Interviewer: The target is an SCP2 domain-containing protein from Comamonadaceae: MSSHTTHTSLAERFASLAPHVNANACLVHRGRALTADLVIVVGTARFLLRIHQGEVVEVTQRFALFHPCALFVQGTAKAWERLWEKVPPPGWHDLFALHKRGEMVIEGDTRLLFSHLQYLKDVLEMPRHVPADA

The starting design is a 73-residue minibinder: HFSEEEKEELRRRLEWEIESLEDFMDFIEEQFKKYIRENSEGIEEAKKEYEEAKKEAKERIKEIKEELRELDQ

Backbone model:
């Protein structure tokens, strides 16, 4: 079996994040006070995630290596794969549980993270709610 | 009116939120301890930020526990 014909890669799932977030008016409204650049690493793929007033306005792998960012979140491929399951195993269901396991590094503006905690979790967990091959 | 299946799903989500808030409090404690080890300035500001975030997380946990009690009634 070809891996190309069975499912979308983790990086491709993350790269297509923006329309799914932006279509959710309640989510966008909850994040309306957040304008920030985030760097998200999904396995080996590094993404710049740009948020403006709760909308994801850019998701790109093409950005400066030391681009300033408010938060840096780096997870192993296994961490993101588990996190994005419809019913994640206990201990793999949440960014901070993954951090405790050593599967996810979370760095940056802790105050910003708490102020927008549920918004950021919902954004980063969005692929959980999108079929992998749809 | 919620079905028993819908109540169980809501209970699971609320319990997950409590666990997430507890793990978050562990995370910010780790970050605060790291900050005071690595810095000699801004300690009082960092302490205020840590204590405020922890207080807000604890308050949210209390709210969720009340919601869980109401769901079980």
């Amino acid at each position: 079996m070809s891996s190309h014909t069975t499912h979308t890669s983790l990086a491709e799932r993350f790269a297509s994040l923006a329309p799914h977030v932006n279509a959710n008016a309640c989510l966008v409204h909850r994040g309306r006070a957040l304008t920030a650049d985030l760097v998200i690493v999904v396995g080996t793929a590094r993404f710049l995630l740009r948020i403006h007033q709760g909308e994801v306005v850019e998701v790109t792998q093409r950005f400066a290596l030391f681009h300033p960012c408010a938060l840096f979140v780096q997870g192993t491929a296994k961490a993101w794969e588990r996190l994005w399951e419809k019913v994640p195993p206990p201990g793999w269901h949440d960014l901070f549980a993954l951090h405790k396991r050593g599967e996810m590094v979370i760095e940056g503006d802790t105050r910003l993270l708490f102020s927008h905690l549920q918004y950021l979790k919902d954004v980063l967990e969005m692929p959980r709610h999108v079929p992998a091959d749809a | 009116h919620f079905s028993e299946e819908e109540k169980e799903e809501l209970r699971r989500r609320l319990e997950w939120e409590i666990e997430s808030l507890e793990d978050f409090m562990d995370f910010i404690e780790e970050q605060f301890k790291k900050y005071i080890r690595e810095n000699s300035e801004g300690i009082e500001e960092a302490k205020k930020e840590y204590e405020e975030a922890k207080k807000e997380a604890k308050e949210r946990i209390k709210e969720i526990k009340e919601e869980l009690r109401e769901l079980d009634q």

How does it sit?

Designer: Mostly along its first helix. Binder F24 and F27 meet a hydrophobic patch around target F96, while binder D23 and D26 pair with target K100. The second helix rests against target F114. Every structure and outcome here is computed, and none is measured.

Interviewer: The first trial is F24E, replacing a ring that touches target F96, L113, F114 and L117. Is the predicted binder better or worse?

Designer: Better, so it is carried forward. E24 still touches target F96 and L117, and hydrogen-bonds to Q118. The binder shifts, bringing its F27 against target L117 and its I28 against target F114. Glutamate may suit a boundary between hydrophobic and polar surfaces.

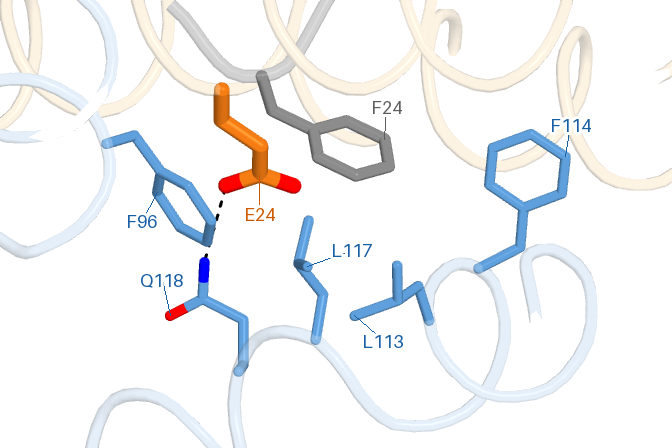
F24E, old side chain gray and new orange, with target F96, L113, F114, L117 and Q118 in blue. The close-ups each come from a single predicted structure, whose polar contacts are dashed; the text follows the consensus of the predictions, so the two can differ.

Interviewer: E24W replaces that partner of target Q118. Would you estimate that it strengthens, weakens or preserves binding?

Designer: Weakens it greatly, by this estimate. No reliable pose emerges, so crowding by the large ring is only a guess.

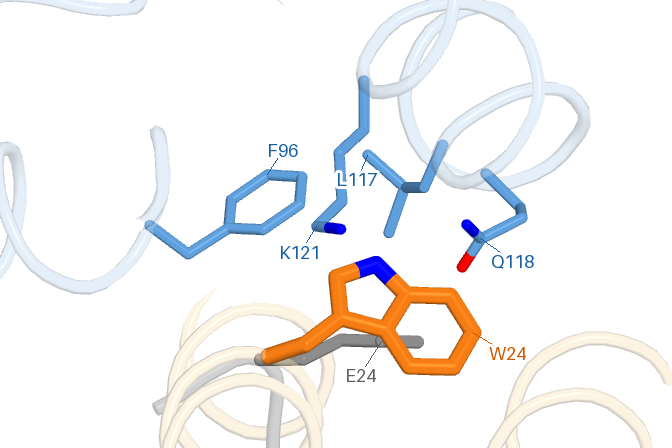
E24W beside target F96, L117, Q118 and K121.

Interviewer: E45Y changes a second-helix residue that grazes target R111. Does predicted affinity rise or fall?

Designer: It falls. Tyrosine lies against target R111, but perhaps a negative charge suits that arginine better.

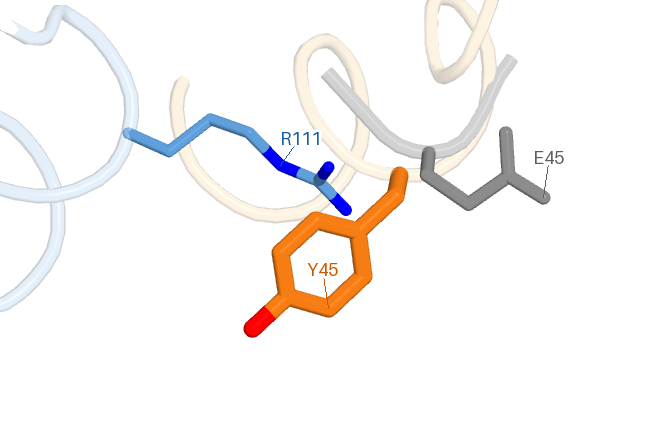
E45Y beside target R111.

Interviewer: Next are D23M and K34L. D23 touches target F96 and A97, pairs with K100 and sits near the like-charged D94; binder K34 has no lasting contact. Which way is affinity expected to move?

Designer: Neither way, so the pair is dropped. M23 keeps the packing, and L34 stays unengaged. Relieving repulsion may offset losing the salt bridge.

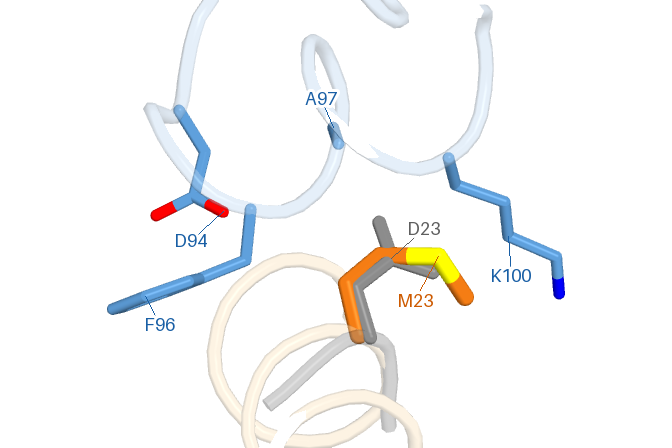
D23M beside target D94, F96, A97 and K100.

Interviewer: E24D shortens the partner of target Q118, and F27V removes a ring touching target F96, H99, I106, L113 and L117. Does predicted affinity beat the best design so far?

Designer: No, it is poorer, with no dependable pose. Both side chains may lack reach, though their effects can't be separated.

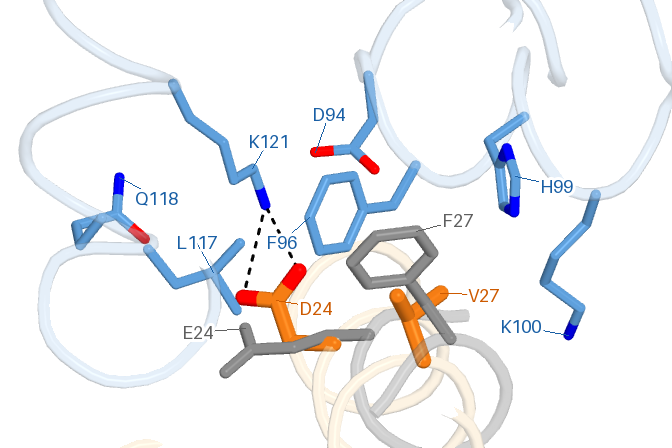
E24D and F27V beside target F96, H99, L117 and Q118.

Interviewer: F27M replaces that same ring. Is the modelled binder better or worse?

Designer: Comparable, so F27 stays. Methionine keeps the ring's partners except target L113, while binder D23 loses target A97 and binder E49 stops packing against target R111. A long hydrophobic chain apparently can substitute.

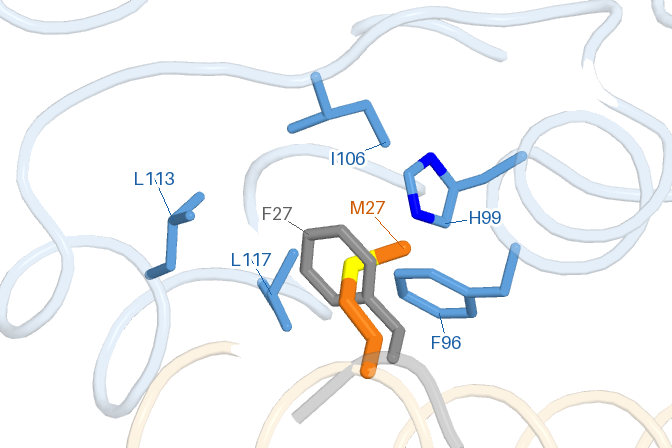
F27M beside target F96, H99, I106, L113 and L117.

Interviewer: E19D comes with Q31E. E19 grazes target H93, and Q31 touches target L113 and F114. What is your estimate for binding?

Designer: Preserved, by this estimate, and neither is kept. D19 remains peripheral. E31 adds a hydrogen bond to target T110, but binder E30 loses one to target H99, possibly an even trade.

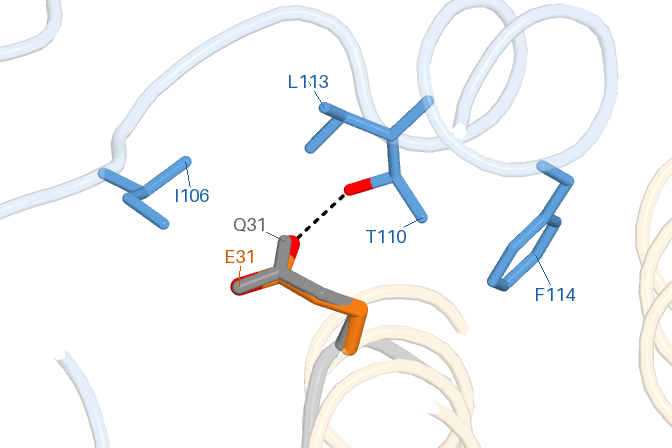
Q31E beside target T110, L113 and F114.

Interviewer: Now I28L with E49L. Both old residues touch target F114, and E49 also forms a salt bridge with target R111. Is affinity predicted to be gained or lost?

Designer: Gained, and both are kept. L28 reaches target L117 as well as F114, while L49 lies against target R111 and F114. Added hydrophobic burial may outweigh the salt bridge, but neither mutation is tested alone.

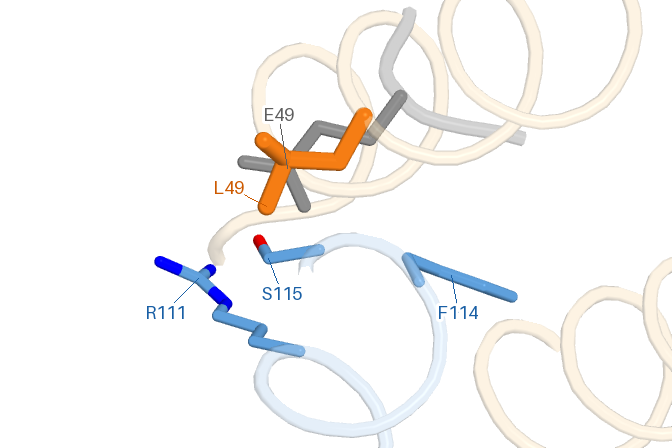
E49L beside target R111, F114 and S115.

Interviewer: S20G removes a first-helix serine that hydrogen-bonds to target D94. Predict the direction for affinity.

Designer: Likely upward, and G20 is kept. Glycine only brushes target H93 and D94, but binder W16 gains a backbone hydrogen bond to H93. Losing the side chain may let the helix settle closer.

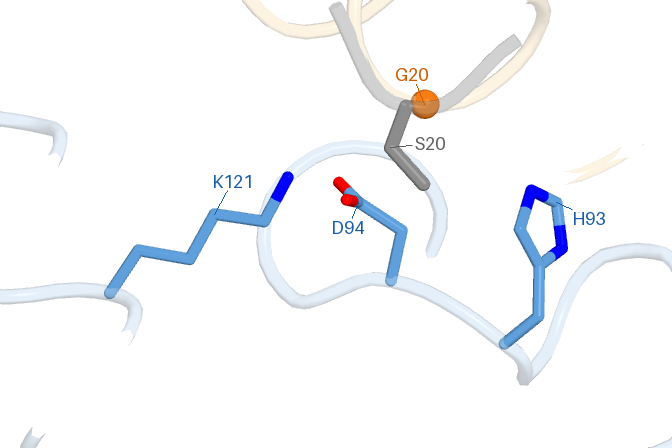
S20G beside target H93, D94 and K121.

Interviewer: Consider E24K, E45R and Y50F. E24 bonds to target Q118, E45 pairs with target R111, and Y50 touches target F114. Does computed affinity exceed that of the best design so far?

Designer: No, it is far poorer, and the binder can't be placed reliably. The two charge reversals could repel target K121 and R111, though no single mutation can be blamed.

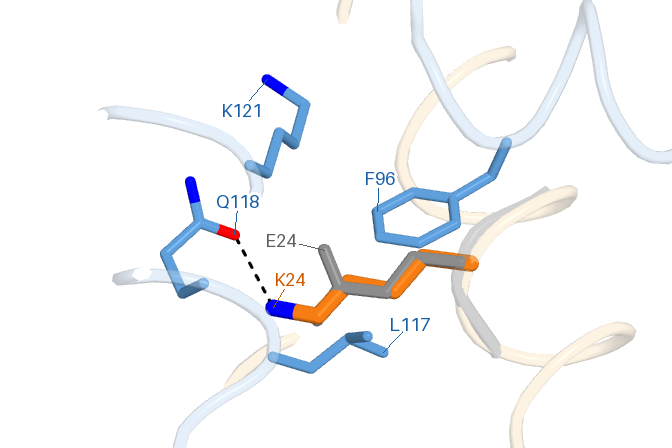
E24K beside target F96, L117, Q118 and K121.

Interviewer: F27V shrinks the ring beside target F96, while G42Q changes a loop glycine with a backbone hydrogen bond to target R111. Better or worse, as predicted?

Designer: Far worse, without a trustworthy pose. Valine may underfill the patch, and the loop may need glycine's flexibility.

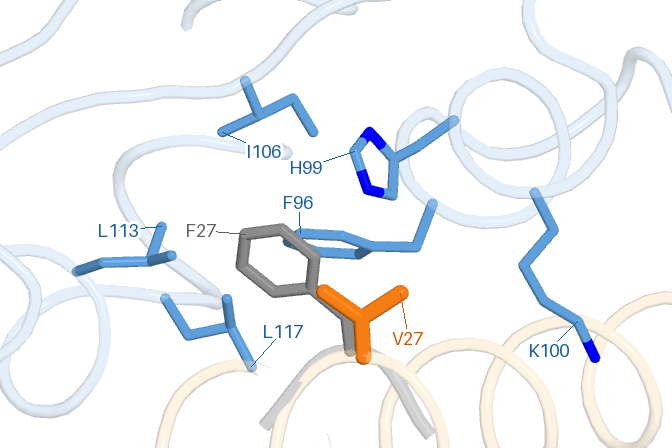
F27V beside target F96, H99, I106, L113 and L117.

Interviewer: Take W16V, A46N and A53I. W16 touches target V87 and P90, besides its bond to H93. Binder A46 grazes target F114, and binder A53 rests on it. Does estimated binding strengthen, weaken or hold?

Designer: It weakens sharply. V16 touches only target H93, without the bond. N46 and I53 both meet target F114, and binder L49 loses target R111. The added bulk may displace the second helix.

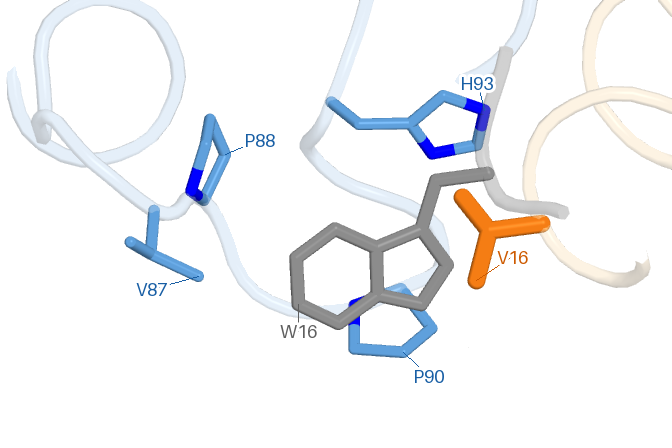
W16V beside target V87, P88, P90 and H93.

Interviewer: G42Q is paired with L49Y. Both old residues contact target R111, and the leucine also meets target F114. Is a gain or loss of affinity expected?

Designer: A large loss. With no credible pose, contacts can't explain it. Both trials containing G42Q fare badly, but neither isolates it.

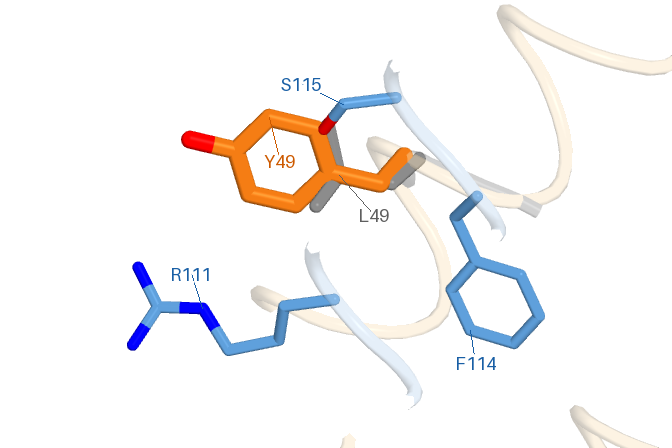
L49Y beside target R111, F114 and S115.

Interviewer: Q31M and A53D change two neighbours of target F114, with Q31 also touching target L113. Where does predicted affinity go?

Designer: Downward. M31 adds target T110 and D53 stays against target F114, but binder L49 loses target R111. A carboxylate against a hydrophobic ring may be the cost.

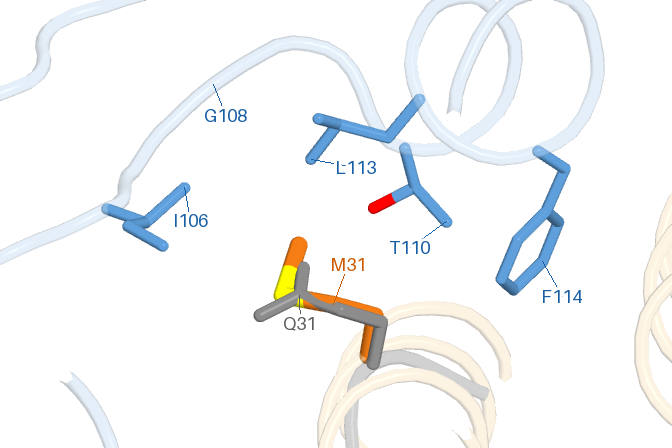
Q31M beside target T110, L113 and F114.

Interviewer: Next come E19S, A46E and L49A. E19 grazes target H93, A46 grazes target F114, and L49 meets target R111 and F114. Is modelled affinity higher than in the best design so far?

Designer: No, far lower. S19 stays peripheral and E46 gains a salt bridge to target R111, but A49 keeps only target F114. Binder W16 loses its bond to target H93, and binder Q31 loses target L113. The new charge pair apparently can't cover those losses.

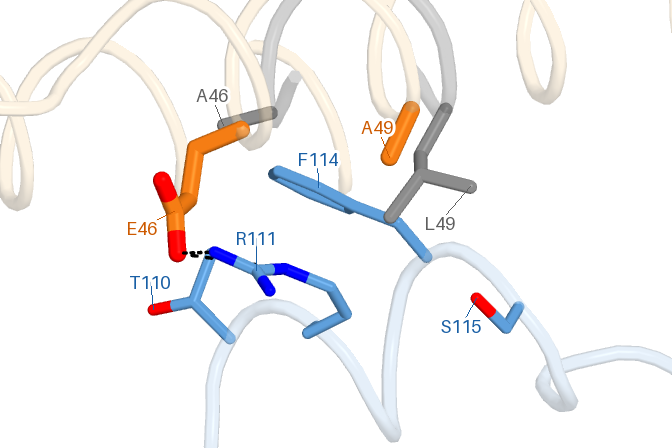
L49A and A46E beside target R111 and F114.

Interviewer: W16T replaces the ring on target V87 and P90, and D23A removes the acid that touches target F96 and A97 and pairs with K100. Do you predict a better or worse binder?

Designer: Better, and both carry forward. T16 touches target P90 and H93 and retains the backbone bond, while A23 keeps target F96 and A97. Small side chains may fit this stretch more closely, though the credit belongs to the pair.

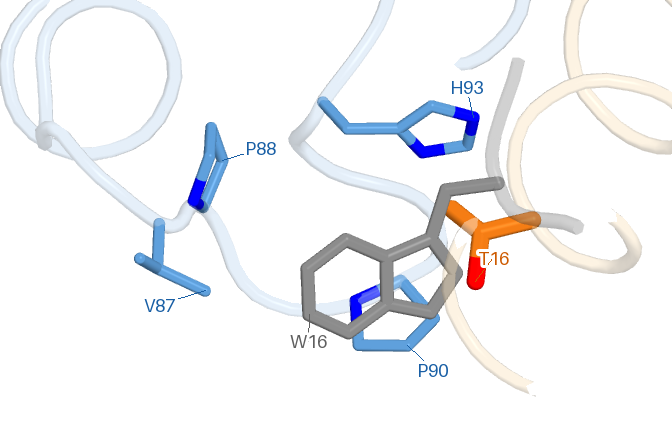
W16T beside target V87, P88, P90 and H93.

Interviewer: Now Y35N with Y50R. Y35 touches target T110 and hydrogen-bonds to R111; binder Y50 meets target F114. What happens to estimated binding?

Designer: It weakens greatly. N35 keeps target T110 but loses the bond, and R50 still meets target F114. Binder E24, F27 and Q31 lose links to target Q118, L117 and L113, respectively, suggesting that one or both tyrosines help seat the whole interface.

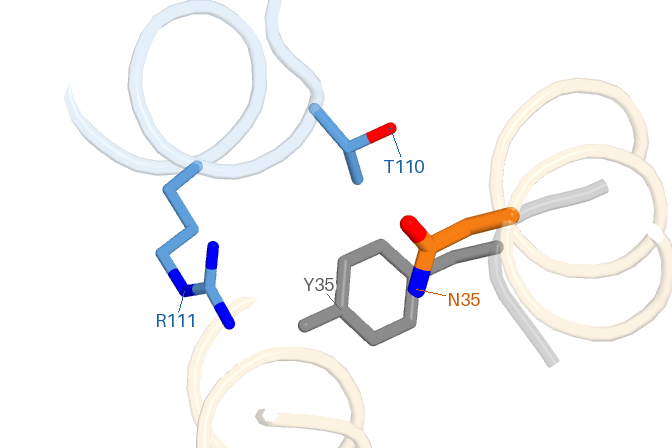
Y35N beside target T110 and R111.

Interviewer: D26E, Q31A and N39G come together. D26 pairs with target K100, Q31 touches target L113 and F114, and N39, in the binder's loop, has no lasting contact. Does predicted affinity improve on the best design so far?

Designer: Yes, and all are kept. E26 retains the salt bridge, A31 touches target F114, and G39 stays unengaged. Binder E24 nears the like-charged target D94 and loses its bond to Q118, binder F27 loses target L117, and binder E30 loses its bond to target H99. These contacts don't explain the gain.

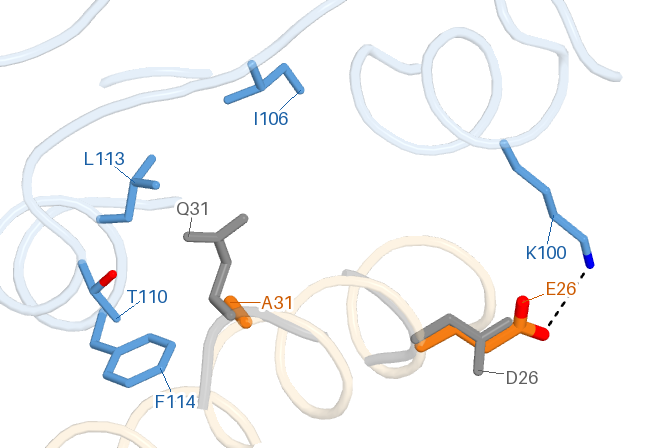
Q31A and D26E beside target K100, L113 and F114.

Interviewer: Which design is best overall?

Designer: That one, predicted to be far better than the start, with a confidently modelled interface. It carries W16T, S20G, D23A, F24E, D26E, I28L, Q31A, N39G and E49L: HFSEEEKEELRRRLETEIEGLEAEMEFLEEAFKKYIREGSEGIEEAKKLYEEAKKEAKERIKEIKEELRELDQ

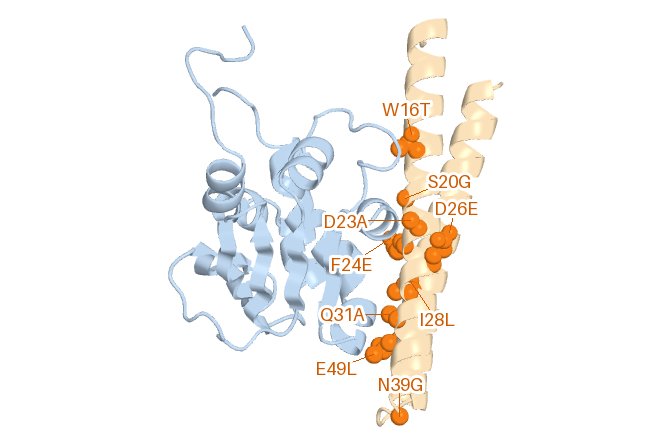
The final complex, target pale blue and binder pale orange, with side chains that differ from the start as orange spheres.

Interviewer: What does this target want from a binder?

Designer: Along the first helix, the predictions favor small residues at 16, 20 and 23, facing target H93, F96 and A97. They favor glutamate at 24, which ends up paired with target K121, an acid at 26 for target K100, and phenylalanine or methionine at 27.

Around target F114, they favor binder L28, A31, F32, L49 and Y50. Target R111 is held by binder Y35, E45 and the loop at E41 and G42.

They disfavor aromatic rings at 24 and tyrosine at 45. Less certainly, since these come in combinations, they argue against aspartate or lysine at 24, valine at 27, larger residues at 46 and 53, and replacing binder Y35, G42, L49 or Y50.